The target is an ABM domain-containing protein from bacteria.

Target sequence: MIRLRGHMICTTADECAAVLAHVAEHTRLSRAEPGCLSFEVTPTDDPMMFEVMETFRSRDDFNAHQTRTRASRWFEATRNVLRDFRVEDLRN

Starting binder: QAKPTPMERRRHKLVTRVLKRKLKETFADLAAAGGAKTPETFALEERLEDILQAMADAKKAMQ

Computed backbone of the complex, before any changes:
């Protein structure tokens, strides 16, 4: 099982607006992927920061998710948002 | 000239700390590659340049 967790950190109001405008569709598409076990992007007490938690059945499922994400409207709209993520391989 | 708010200053400190950590990790990955010239090391060098640009942008935003 692969777990990604961390934060997205916006530095402008436009970046924050882009996250809010696109996160629901990105969440829906991510949760529909084979091997996506959980996917959440949640607000923090800083309105410019979002907590991210994702889990995948396998490394291959995680890699497929990353490939789709890089080609998505979500990534295009939020490409400049700083991502502070840690990826862990659980049970290995 | 507008002064940054306390929350903006705290976030700027966090952004800077995160970028410095990513820089250190990227240098470590390049060192582990031992000077190899592979698609992976080219991607790491591009990442390094992106991090340095983001640090410069963050510094300019707080002027």
């Amino acid at each position: 099982m692969i777990r990604l967790r961390g934060h997205m950190i916006c530095t402008t109001a436009d970046e924050c607006a882009a996250v809010l405008a696109h996160v629901a569709e990105h969440t829906r598409l991510s949760r529909a992927e084979p091997g996506c076990l959980s996917f959440e992007v949640t607000p923090t007490d800083d309105p410019m920061m979002f907590e991210v938690m994702e889990t995948f059945r396998s490394r291959d499922d995680f890699n497929a998710h990353q490939t789709r994400t890089r080609a998505s409207r979500w990534f295009e709209a939020t490409r400049n948002v700083l991502r502070d993520f840690r990826v862990e391989d659980l049970r290995n | 000239q507008a002064k940054p708010t306390p929350m903006e200053r705290r976030r700027h400190k966090l952004v800077t700390r995160v970028l410095k950590r990513k820089l250190k990790e990227t240098f470590a990955d390049l060192a582990a590659a031992g000077g190899a010239k592979t698609p992976e090391t080219f991607a790491l060098e591009e990442r390094l340049e992106d991090i340095l640009q983001a640090m410069a942008d963050a510094k300019k935003a707080m002027q």

All structures and binding outcomes here are computed predictions, not experimental measurements.

## R11V

Problem: The binder's R11, in helix 1, lies against target I9, D46 and M48 and forms a salt bridge with D46. Is R11V bad news for binding?

Solution: Yes, the prediction is very bad news. The variant cannot be placed on the target with confidence. Valine probably lacks both the reach and the charge this site calls for, and the starting binder remains the current lead.

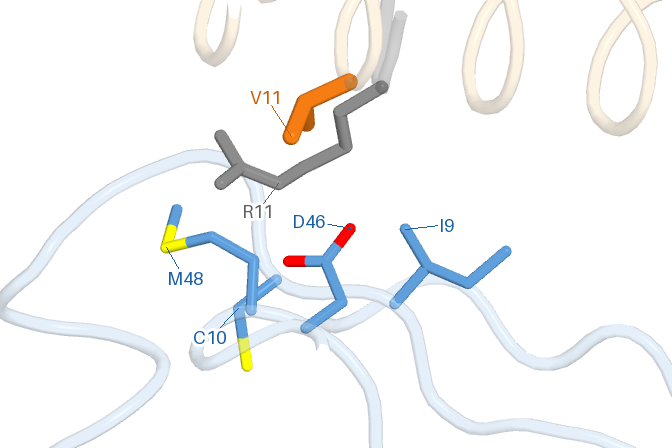
R11V with target I9, C10, D46 and M48, showing the old side chain in gray, the new one in orange and target residues in blue. Only one of the repeated predictions is pictured each time, with dashes for its possible hydrogen bonds; a bond that most other predictions lack is treated as absent in the text.

## K22I

Problem: Binder K22, in helix 1, touches target L82 and hydrogen bonds to the backbone of R83. Does K22I make the binder bind better?

Solution: No, it is predicted to bind worse, so K22 stays. No reliable complex emerges, which leaves the cause uncertain, though a branched, nonpolar side chain may sit poorly beside the target's polar backbone.

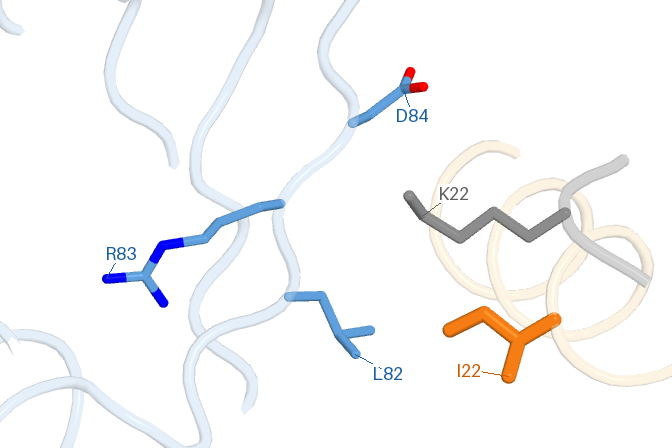
K22I with target L82, R83 and D84.

## A54K

Problem: Binder A54, in helix 2, has no consistent contact with the target. Would swapping the current lead for the A54K variant improve our hit?

Solution: Yes, an improvement is predicted, and A54K is carried forward. The lysine reaches target T11 and forms a salt bridge with E15. Binder V15, L19 and D50 also gain contacts with target T11, L82 and N80, respectively. A long, positive side chain seems to anchor helix 2 and help both helices settle.

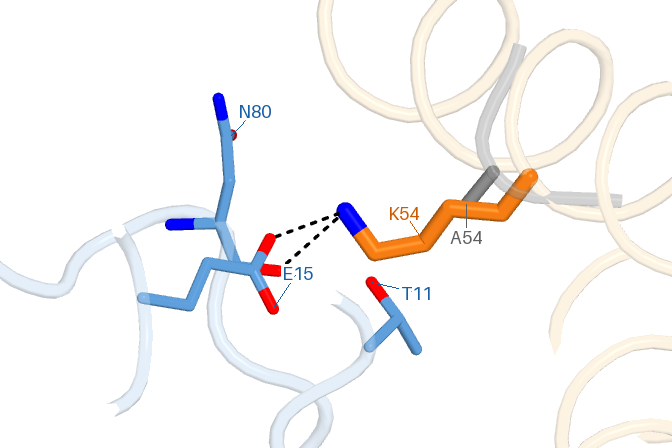
A54K with target T11, E15 and N80, the old binder superimposed on the new pose.

## V18E

Problem: Binder V18, in helix 1, starts out against target L82 and D84. Does V18E reduce affinity?

Solution: No, modelled affinity stays about as it is, and the current lead is kept. The glutamate touches target D84, bringing like charges together, while binder R21 loses its salt bridge to D84 and binder L14 loses touch with target I9. These contacts do not explain why the mutation is tolerated.

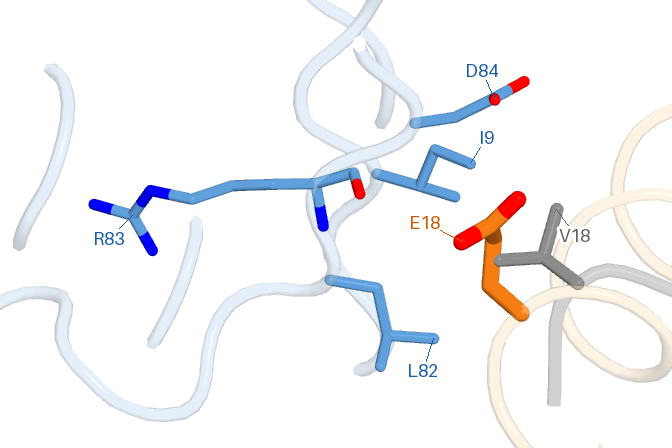
V18E with target I9, L82, R83 and D84.

## L14I

Problem: Binder L14, in helix 1, rests on the target strand residues I9 and M49. How does the L14I variant compare with the current lead in affinity?

Solution: It is predicted to outperform the current lead and takes its place. Isoleucine keeps only the contact with target M49. Its shape may suit this hydrophobic patch, but the contacts alone do not account for the gain.

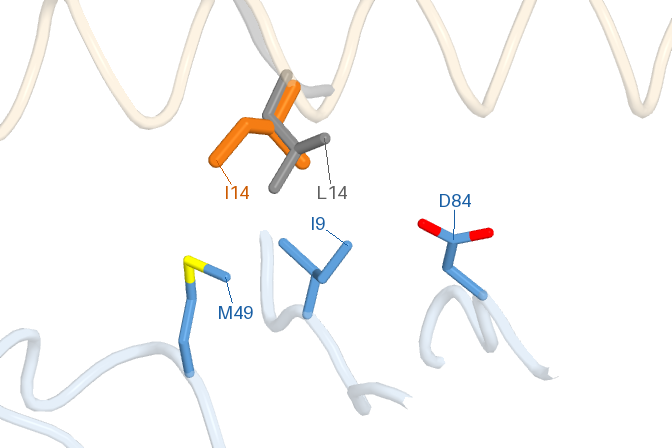
L14I with target I9, M49 and D84.

## R10V

Problem: Binder R10, in helix 1, only grazes target D45. Would the binder bind better or worse after R10V?

Solution: Worse, according to the prediction, so R10 stays. Valine makes no lasting contact with the target. So faint a lost contact explains little, and a branched, hydrophobic residue may simply be ill suited to this edge of the interface.

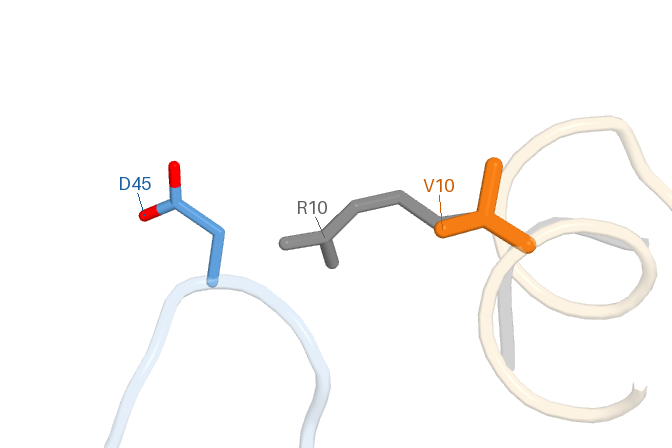
R10V with target D45.

## M7I

Problem: Binder M7, in helix 1, leans on D46 in a target loop. Is M7I bad news for binding?

Solution: No, the computed result is neither good nor bad, and M7 is retained. Isoleucine also meets target D46, suggesting that another uncharged side chain of similar size can do the same job.

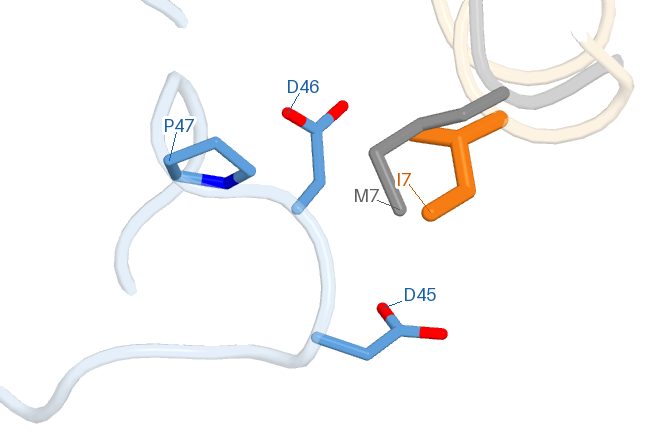
M7I with target D45, D46 and P47.

## A36E

Problem: A36 lies in a binder loop and makes no regular contact with the target. Does A36E make the binder bind better?

Solution: No, predicted binding stays about the same, and the mutation is not kept. Glutamate finds no partner on the target either, probably because this position is too far from the interface.

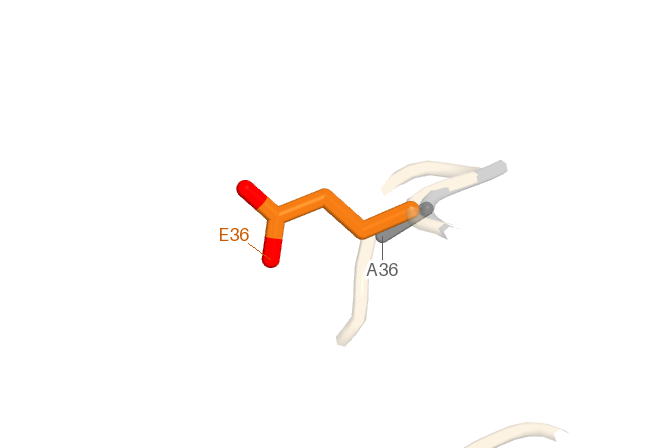
A36E, with no target residue near enough to be drawn.

## R10S

Problem: Binder R10, in helix 1, brushes the target's loop residue D45. Would swapping the current lead for the R10S variant improve our hit?

Solution: No, it is modelled as a lateral change, and the current lead stands. Serine, like valine, has no stable target contact. Since serine is tolerated, valine's penalty probably comes from its own shape or hydrophobicity more than from the loss of arginine.

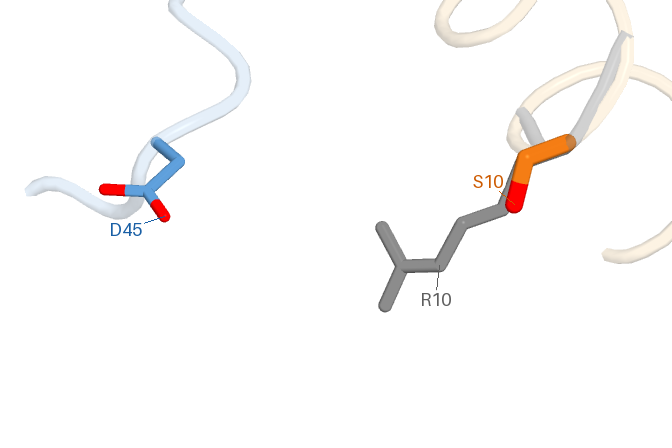
R10S with target D45.

## K54Y

Problem: In the current lead, K54 of helix 2 touches target T11 and L82, forms a salt bridge with E15 and hydrogen bonds to the N80 backbone. Does K54Y reduce affinity?

Solution: Yes, it sharply reduces predicted affinity, so K54 stays. Tyrosine still touches target T11 and L82 and hydrogen bonds to T11, but the links to E15 and N80 disappear. Binder V15 and D50 also part from target T11 and N80, respectively. A neutral ring apparently cannot replace lysine's charged tip.

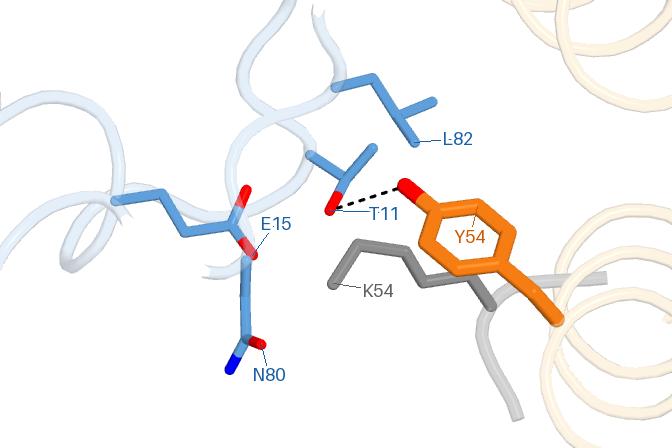
K54Y with target T11, E15, N80 and L82.

## R11F

Problem: Binder R11, in helix 1, now lies against target I9, D46, M48 and M49, with its salt bridge to D46 intact. How does the R11F variant compare with the current lead?

Solution: It falls far short in computed affinity and is set aside. Phenylalanine keeps the contacts with target I9, M48 and M49 but not D46. Binder M7 also loses target D46, and binder V15 loses target L82. Hydrophobic contact seems insufficient here without the charge pair.

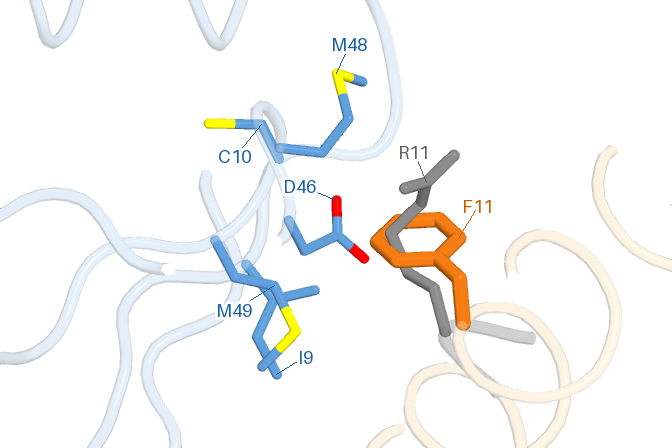
R11F with target I9, C10, D46, M48 and M49.

## V18D

Problem: In the current lead, V18 of helix 1 contacts target D84. Would the binder bind better or worse after V18D?

Solution: Far worse, the prediction says, and V18 is kept. The variant has no dependable bound arrangement. Aspartate may hold its negative charge close to target D84, whereas the longer, tolerated glutamate has more freedom to ease the repulsion.

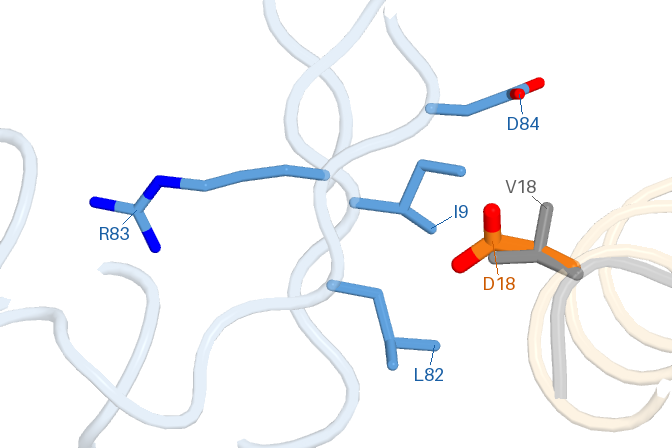
V18D with target I9, L82, R83 and D84, the variant superimposed on the earlier design's pose.

## M7E

Problem: Binder M7, in helix 1, sits against target D46. Is M7E bad news for binding?

Solution: Yes, it is bad news for predicted binding, so M7 stays. Glutamate still touches target D46 but sets one negative charge beside another. Repulsion is the likely cost, given that neutral isoleucine is tolerated here.

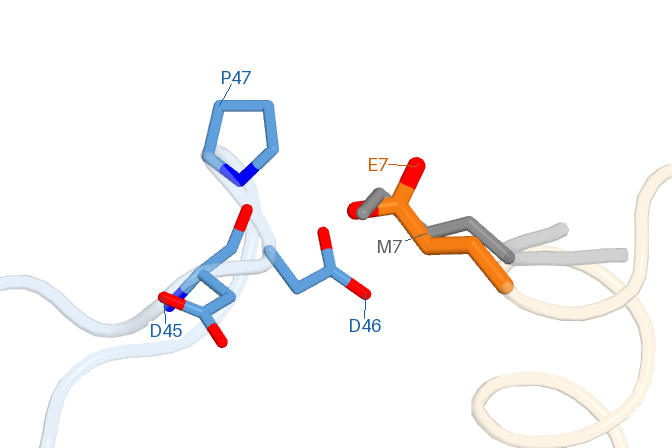
M7E with target D45, D46 and P47.

## R11I

Problem: Binder R11, in helix 1, spans target I9, M48 and M49 and pairs with D46. Does R11I make the binder bind better?

Solution: No, it is expected to bind far worse, and R11 stays. The variant finds no convincing position on the target. Together with valine and phenylalanine, isoleucine suggests that this site needs a long side chain ending in a positive charge.

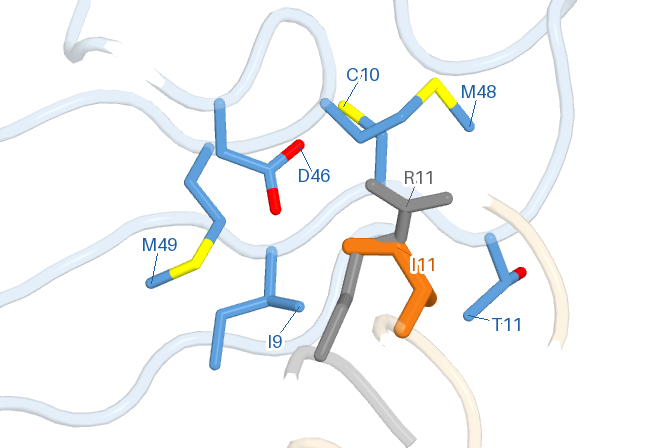
R11I with target I9, C10, T11, D46, M48 and M49.

## K54R

Problem: Binder K54, in helix 2, contacts target T11 and L82, pairs with E15 and hydrogen bonds to the N80 backbone. Would swapping the current lead for the K54R variant improve our hit?

Solution: No, it is a predicted setback, and lysine is retained. Arginine touches target N80 and bonds to its backbone, but no longer engages T11, E15 or L82. Binder R11 loses its close packing with target D46, as does binder D50 with target N80. Charge alone seems insufficient, and lysine's smaller tip may fit better.

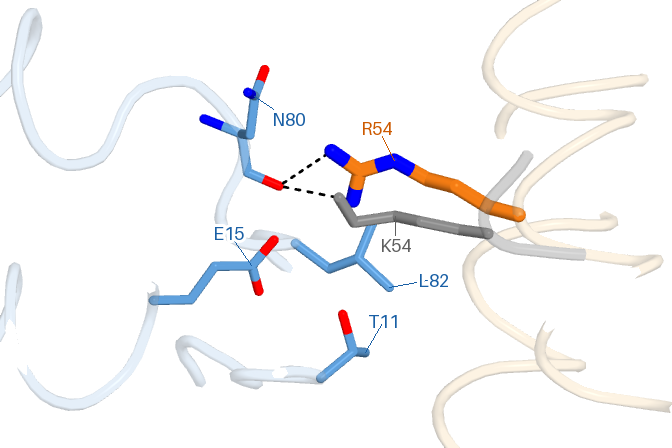
K54R with target T11, E15, N80 and L82.

## D50V

Problem: Binder D50, in helix 2, rests against N80 in a target loop. Does D50V reduce affinity?

Solution: No, it raises predicted affinity, and this variant becomes the current lead. Valine keeps the contact with target N80. Binder K22 regains contact with target L82, and binder K54 trades its packing against target T11 for a hydrogen bond. A neutral side chain may be easier than a carboxylate to shield from water here.

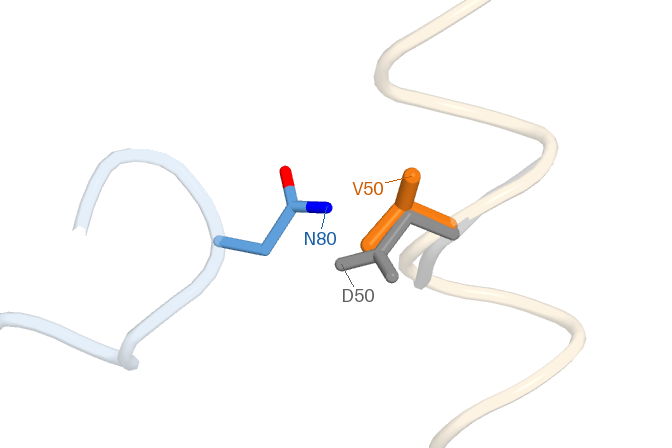
D50V with target N80.

## K22D

Problem: Binder K22, in helix 1, touches target L82 and hydrogen bonds to the R83 backbone. Would the binder bind better or worse after K22D?

Solution: Better, by prediction, and K22D is kept. Aspartate only skims target L82, but binder R21 takes over the hydrogen bond to the target R83 backbone, and binder I14 gains contact with target I9. The benefit may come from this rearrangement of neighbours. Removing lysine is unlikely to be the whole reason, since K22I fares worse in the starting binder.

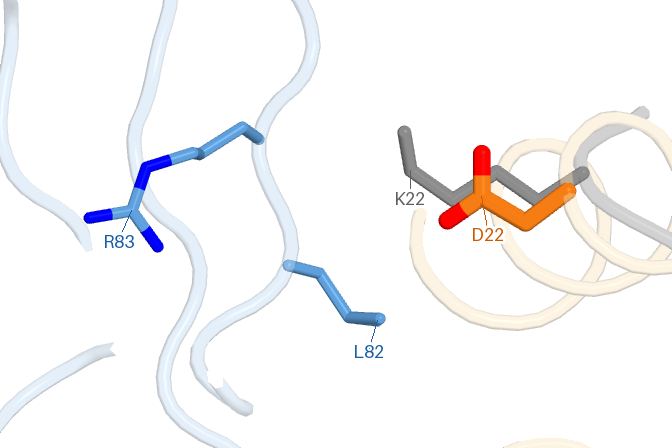
K22D with target L82 and R83.

## The resulting design

The best design combines A54K, L14I, D50V and K22D. It is predicted to bind far better than the starting binder, and its interface is modelled with confidence.

Final binder: QAKPTPMERRRHKIVTRVLKRDLKETFADLAAAGGAKTPETFALEERLEVILQKMADAKKAMQ

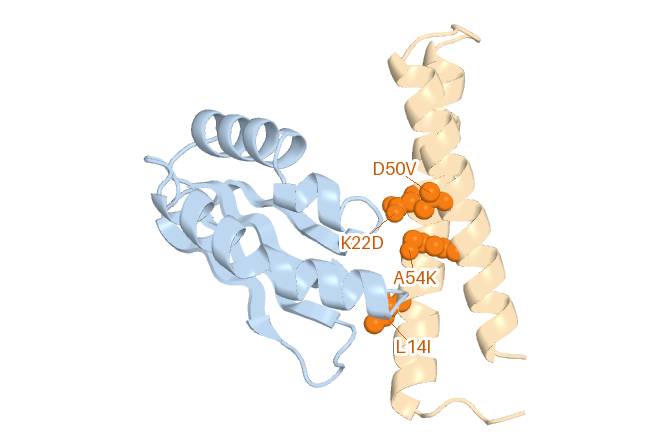
The whole final complex, with the target in pale blue, the binder in pale orange and side chains that differ from the start as orange spheres.

## What does this target want from a binder?

The predictions favor two positive anchors on the binder. Arginine at position 11 pairs with target D46 while lying along I9, M48 and M49. Lysine at position 54 pairs with target E15 and hydrogen bonds to T11 and the N80 backbone.

Around these anchors, the favored design is largely hydrophobic. Isoleucine at binder position 14 meets target I9 and M49, and valine at 50 meets target N80. Binder V15, V18 and L19 gather around target L82, while binder R17 and R21 form salt bridges with target D84, although of these five only V18 is varied. Aspartate is favored at binder position 22, perhaps indirectly. The binder also tolerates isoleucine at 7, serine at 10 and glutamate at 18 or 36.

The predictions argue most strongly against hydrophobic replacements at binder position 11, tyrosine at 54 and aspartate at 18. They also disfavor arginine at 54, valine at 10, isoleucine at 22 and glutamate at 7, where its charge faces target D46.